Scientist: How does a small protein hold on to a surface where acidic side chains lie among methionines, a leucine and an exposed strand edge? That is the problem at this site on the Miro domain of human Mitochondrial Rho GTPase 1.

The target is: KKDVRILLVGEPRVGKTSLIMSLVSEEFPEEVPPRAEEITIPADVTPERVPTHIVDYSEAEQSDEQLHQEISQANVICIVYAVNNKHSIDKVTSRWIPLINERTDKDSRLPLILVGNKSDLVEYSSMETILPIMNQYTEIETCVECSAKNLKNISELFYYAQKAVLH

The starting 64-residue minibinder is: GESDAEIIKRPFYEELRRIAEAAGLDPDAIRDELIQAADDFYEEVLNSNFDLTPVGDKLVVRRR

Folding the sequences together gives this model.
Amino acid sequence: KKDVRILLVGEPRVGKTSLIMSLVSEEFPEEVPPRAEEITIPADVTPERVPTHIVDYSEAEQSDEQLHQEISQANVICIVYAVNNKHSIDKVTSRWIPLINERTDKDSRLPLILVGNKSDLVEYSSMETILPIMNQYTEIETCVECSAKNLKNISELFYYAQKAVLH
Amino acid sequence: GESDAEIIKRPFYEELRRIAEAAGLDPDAIRDELIQAADDFYEEVLNSNFDLTPVGDKLVVRRR
């Protein structure tokens, strides 16, 4: 099978780059660059034994054309929002899903994963809001609530991203 | 211990409390109604196309 290419997108300040860095370092980063460098995880270290590339999109560093190119190359896209930030949740449907759908062939399957970061800051879940969204957009395979700060469910996020591509 | 059903229902209940507060209601005054609503929502999810899996104290939602 071909490589799995995971693209992460989302509004600024939802913790997307911190999520990526937390996966690699297994600790919450003290300083976060505007964009994480692309991570390549060799096949023999992944659960599905397929090489995996994790790509961070940064609005601060990348043009719209670069975003479109990353969308076209992605095997799965993770749309990151913050569970305590209604604006970032609203942007899932008002910005990110339409933008992705405009730039993908409607005959091709591009699975989407919703990622609710900063789940450590609240005891509630966004599920009453998220489930209708998942129902409306069948390309959304999974929603994972996680925390880069507390290192919660980060490995599960990437496991489910690989699974969405390979199964 | 806490059953899987109780683990899954707690975040729904907490979301309903937040919604009630935003509407100007006292969630403690309507606690039993909120618990019933969380139970009803959980039953709707069980009859849906989604699987809910607790991972720690958070949820993963997957399309069946």
């Amino acid at each position: 099978k071909k490589d799995v290419r995971i693209l992460l997108v989302g509004e600024p300040r939802v913790g997307k780059t911190s999520l990526i860095m937390s996966l690699v370092s297994e600790e919450f980063p003290e300083e976060v660059p505007p964009r994480a460098e692309e991570i390549t995880i060799p096949a023999d270290v992944t659960p599905e034994r397929v090489p995996t590339h994790i790509v961070d999109y940064s609005e601060a560093e990348q043009s719209d054309e670069q975003l479109h190119q990353e969308i076209s190359q992605a095997n799965v896209i993770c749309i990151v929002y913050a569970v305590n930030n209604k604006h970032s949740i609203d942007k899932v449907t008002s910005r990110w899903i339409p933008l992705i759908n405009e730039r993908t062939d409607k005959d091709s399957r591009l699975p989407l994963i919703l990622v609710g970061n900063k789940s450590d800051l609240v005891e509630y879940s966004s599920m009453e809001t998220i489930l209708p969204i998942m129902n409306q957009y069948t390309e959304i395979e999974t929603c994972v609530e996680c925390s880069a700060k507390n290192l919660k469910n980060i490995s599960e996020l990437f496991y489910y991203a690989q699974k969405a591509v390979l199964h | 211990g806490e059953s899987d059903a109780e683990i899954i229902k707690r975040p729904f209940y907490e979301e309903l409390r937040r919604i009630a507060e935003a509407a100007g209601l006292d969630p403690d005054a309507i606690r039993d109604e909120l618990i019933q609503a969380a139970d009803d929502f959980y039953e709707e999810v069980l009859n849906s196309n989604f699987d809910l899996t607790p991972v720690g104290d958070k949820l993963v939602v997957r399309r069946r």

Colleague: The structures and binding effects are all predictions, not measurements, and may be mistaken. The starting binder has no reliably predicted pose.

Scientist: Would changing binder Pro11 to Lys improve on it?

Colleague: Yes, a predicted improvement, and this mutant becomes the working design. Lys11 only grazes target Glu123 and Ser125, so its contacts explain little. The first helix may benefit from losing proline, which cannot donate a backbone hydrogen bond.

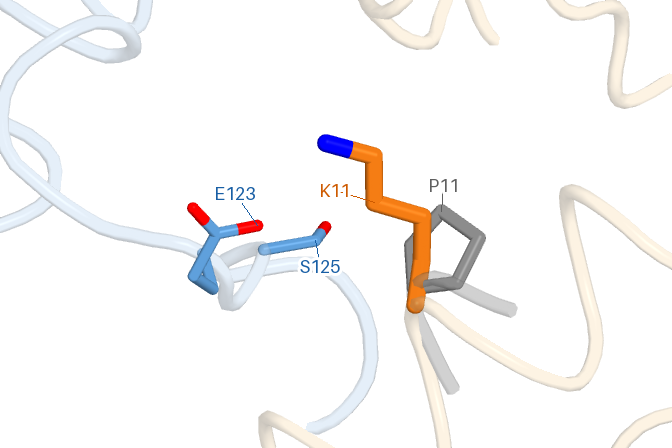
Pro11 to Lys, with the old side chain gray, the new one orange, and target Glu123 and Ser125 blue. Here and below, any dashes link polar atoms that lie close in one sampled model; some don't hold up in repeat predictions, and the text doesn't count them.

Scientist: Is the Glu14 to His mutant predicted to bind more strongly?

Colleague: Yes, it is, and we keep it. Glu14, in the first helix, rests against target Tyr124. Histidine preserves that contact and also touches and hydrogen-bonds to target Glu123. Removing a negative charge beside that glutamate plausibly helps.

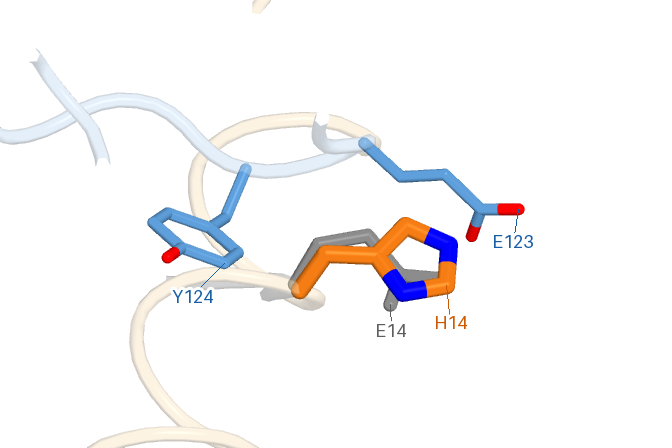
Glu14 to His, with target Glu123 and Tyr124.

Scientist: What should Glu15 to His with Arg18 to Tyr do to target engagement?

Colleague: Slightly weaker engagement is expected, so neither stays. Glu15 hydrogen-bonds to target Ser125 and the backbone of Met127 and Glu128, whereas histidine bonds only to Glu128. A helical turn along, Tyr18 touches target Tyr124 without arginine's hydrogen bond. Either loss could matter.

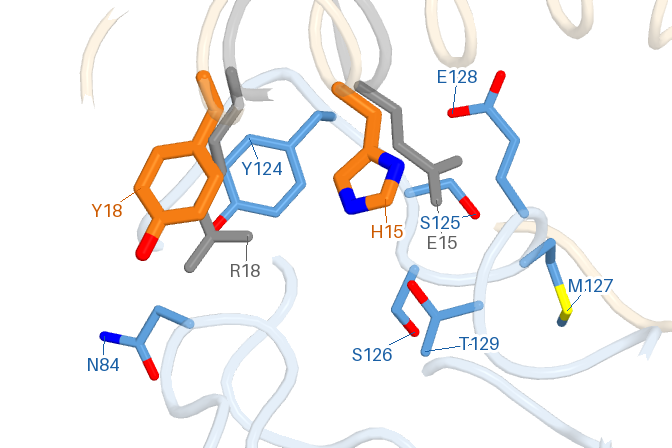
Glu15 to His and Arg18 to Tyr, with target Asn84 and Tyr124 through Thr129.

Scientist: Does Val60 to Met lose or gain affinity?

Colleague: It loses a little predicted affinity, so valine stays. From the binder's second strand, valine contacts target Val144 and Tyr160, and methionine also reaches Thr142. Elsewhere, hydrogen bonds from His14 to target Glu123 and Glu15 to target Ser125 disappear, perhaps outweighing that addition.

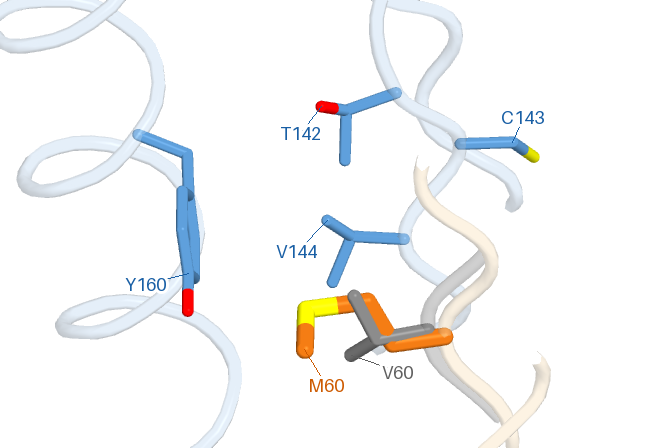
Val60 to Met, with target Thr142, Cys143, Val144 and Tyr160.

Scientist: Would Val60 to Tyr with Arg63 to Lys improve the working design?

Colleague: No, a large predicted setback, with no dependable pose. In the working design, Arg63 touches target Thr138 and hydrogen-bonds to the backbone of Met134 and Ile140. Lysine may fail to bridge those groups, or tyrosine may fit poorly in valine's place. We keep neither.

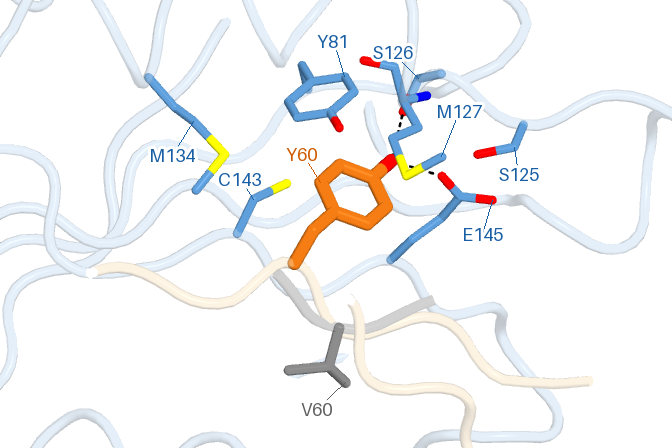
Val60 to Tyr, with target residues including Met127, Met134, Cys143 and Glu145.

Scientist: Is Glu15 to Tyr with Phe41 to Arg predicted to bind more strongly?

Colleague: No, modelled binding is slightly weaker, so we drop both. Tyr15 touches target Glu128 but lacks glutamate's hydrogen bonds. In the second helix, Phe41 lies against target Met127, Glu128 and Leu131, while arginine contacts only Glu128, forming a salt bridge. That charge pair apparently cannot repay the combined losses.

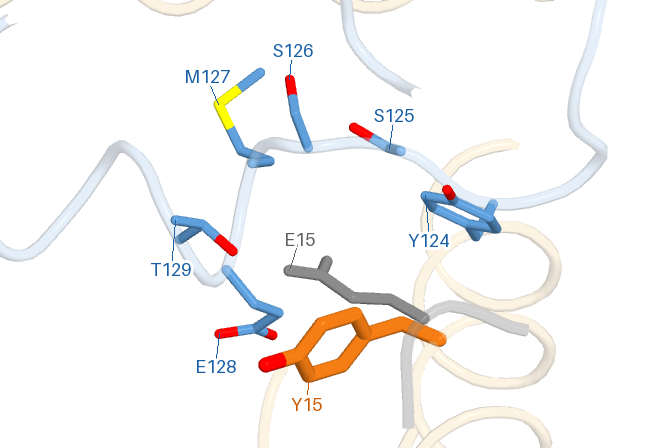
Glu15 to Tyr, with target Tyr124 through Thr129.

Scientist: What consequence do you predict for Val61 to His with Arg63 to Tyr?

Colleague: Far weaker predicted engagement, so both are set aside. Val61 nestles against target Met127, Leu131 and Met134 and pairs its backbone with Cys143. The mutant has no trustworthy pose. A polar ring may suit that greasy patch poorly, and tyrosine may not reproduce Arg63's bonds to the target backbone.

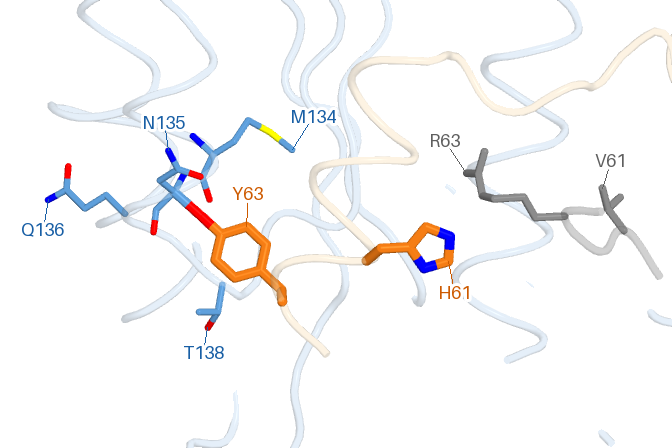
Val61 to His and Arg63 to Tyr, with the old binder overlaid on the new pose and target Met134, Asn135, Gln136 and Thr138.

Scientist: Does His14 to Tyr with Leu16 to Arg gain or lose affinity?

Colleague: Neither, by prediction, so the working design stands. Tyr14 still touches target Glu123 and Tyr124 but loses the hydrogen bond. Nearby, Arg16 replaces leucine's contact with target Glu128 with a salt bridge. The effects may cancel, or both may be small.

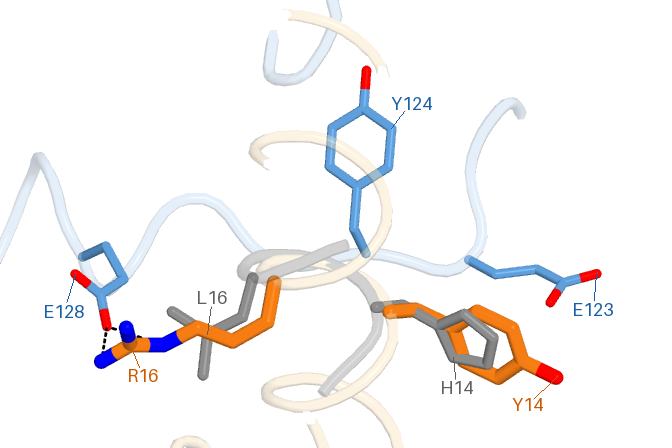
His14 to Tyr and Leu16 to Arg, with target Glu123, Tyr124 and Glu128.

Scientist: Would switching to Phe41 to Arg with Leu52 to Glu be an improvement?

Colleague: No, a severe computed setback that we leave behind, with no convincing pose. Phe41 and the first strand's Leu52 both lean on target Leu131. Since Arg41 also appears in a mutant that slips only slightly, I suspect the charge at position 52, or the two charges together beside that leucine.

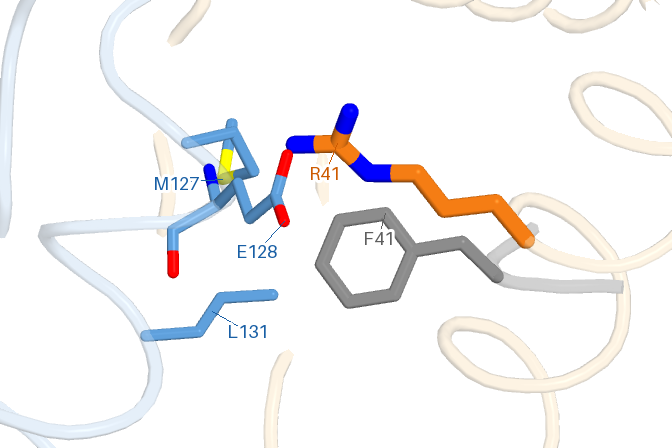
Phe41 to Arg, with target Met127, Glu128 and Leu131.

Scientist: Should Arg18 to Trp bind more strongly?

Colleague: No, it is predicted to bind more weakly, so arginine stays. Tryptophan still touches and hydrogen-bonds to target Tyr124, and reaches Asn84 and Lys86 too. However, binder His14 loses its bond to target Glu123, and Ile19 its contact with target Glu128. Accommodating the large ring may shift the helix.

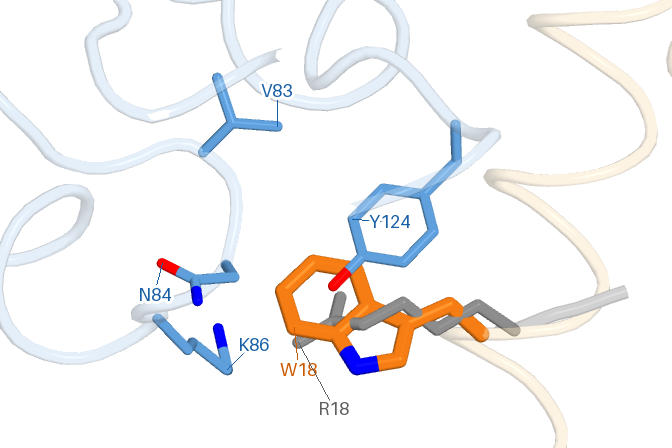
Arg18 to Trp, with target Val83, Asn84, Lys86 and Tyr124.

Scientist: How would Leu52 to Val with Val61 to Ala affect engagement?

Colleague: Slightly stronger engagement is predicted, and both carry forward. Val52 retains leucine's contact with target Leu131. Ala61 gives up Leu131 but still touches target Met127 and Met134 and pairs with the Cys143 backbone. Smaller nonpolar groups may let the strands settle better, though neither change can be credited alone.

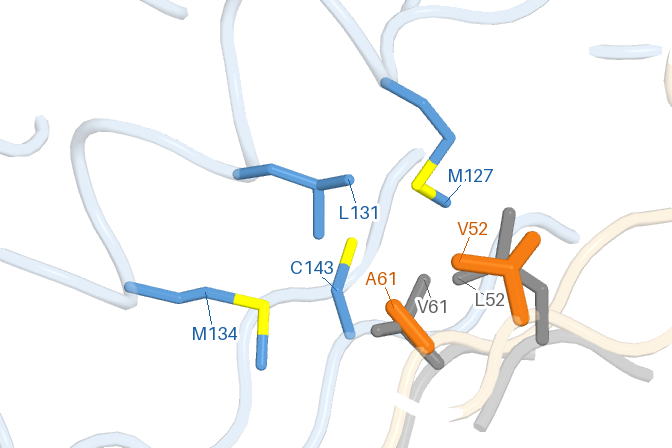
Leu52 to Val and Val61 to Ala, with target Met127, Leu131, Met134 and Cys143.

Scientist: Is affinity lost or gained with Lys58 to Gly and Val60 to Arg?

Colleague: It gains predicted affinity and becomes the working design. Lys58, in the second strand, contacts target Glu145 and hydrogen-bonds to Ser119. Glycine scarcely reaches either, but binder Asp57 now meets target Ser119 and Asp120. Arg60 keeps valine's contacts, adds target Thr142 and hydrogen-bonds to Tyr160. Either change could be responsible.

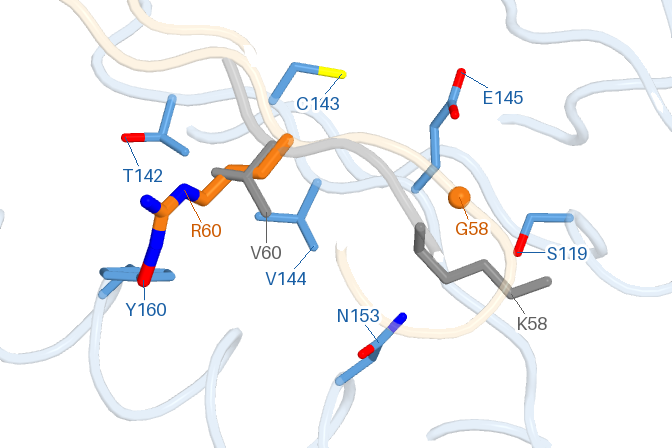
Lys58 to Gly and Val60 to Arg, with target residues including Ser119, Thr142, Val144, Glu145 and Tyr160.

Scientist: Would Lys11 to Gln with Gly58 to Tyr improve on that?

Colleague: No, a large predicted setback with no reliable pose, so neither is kept. Both original residues only brush the target, so their contacts don't explain it. Perhaps tyrosine cannot fit where glycine sits, but glutamine's part is unresolved.

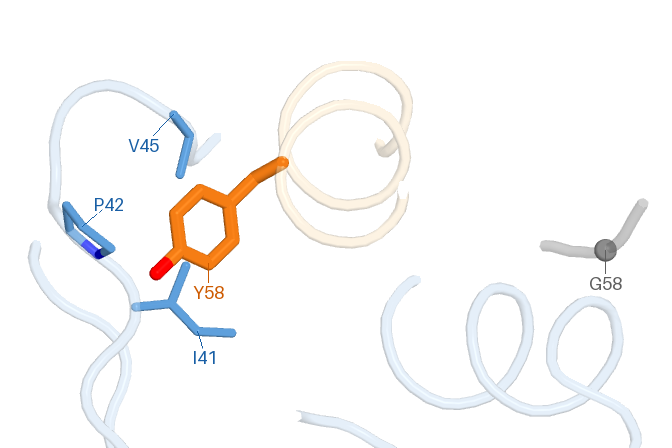
Gly58 to Tyr, with the old binder overlaid on the new pose and target Ile41, Pro42 and Val45.

Scientist: Is Ala22 to Glu with Arg60 back to Val expected to bind more strongly?

Colleague: Yes, slightly, in the prediction, and we keep both. Position 22, in the first helix, makes no lasting target contact either way. Val60 retains only target Val144, while binder Arg62 takes up contact with target Tyr160. These contacts don't clearly explain the gain.

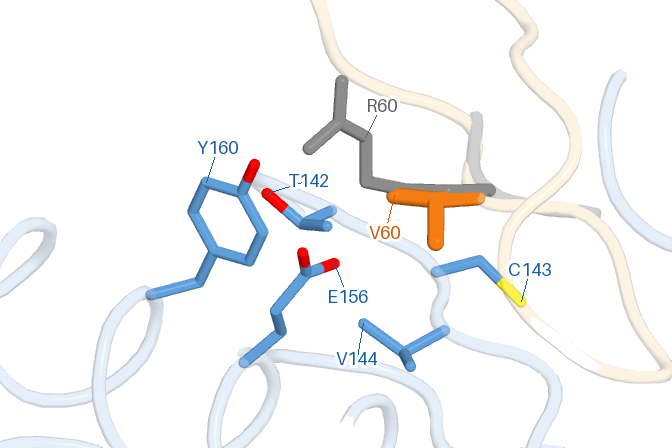
Arg60 to Val, with target Thr142, Cys143, Val144, Glu156 and Tyr160.

Scientist: Which design ranks best overall?

Colleague: That one, predicted to be far better than the start. It carries Lys11, His14, Glu22, Val52, Gly58 and Ala61.

Its sequence is: GESDAEIIKRKFYHELRRIAEEAGLDPDAIRDELIQAADDFYEEVLNSNFDVTPVGDGLVARRR

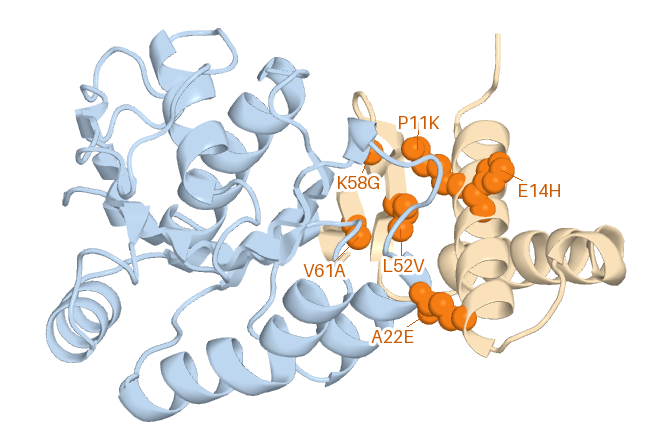
The final complex, with the target pale blue, the binder pale orange, and side chains differing from the start as orange spheres.

Scientist: So what does this target want from a binder?

Colleague: The predictions favor a first helix without proline at 11, with a neutral ring at 14 beside target Glu123, and with Arg18 against target Tyr124. Glu15 supplies hydrogen bonds to target Ser125 and the nearby backbone.

They also favor nonpolar cover for the target's greasy patch: binder Phe12, Phe41 and a small Ala61 on Met127, and binder Phe50 on Leu131 and Met134. Binder Leu59, Ala61 and Arg63 pair backbones with target Glu145, Cys143 and Glu141, while Arg63 also bonds to the target backbone at Met134 and Ile140. Valine or arginine is acceptable at 60.

They disfavor Trp18 and, mildly, Met60, despite the extra contacts. Paired changes also suggest, less certainly, avoiding replacement of Glu15 or Arg63, bulky rings at 58, 60 or 61, and charges at both 41 and 52.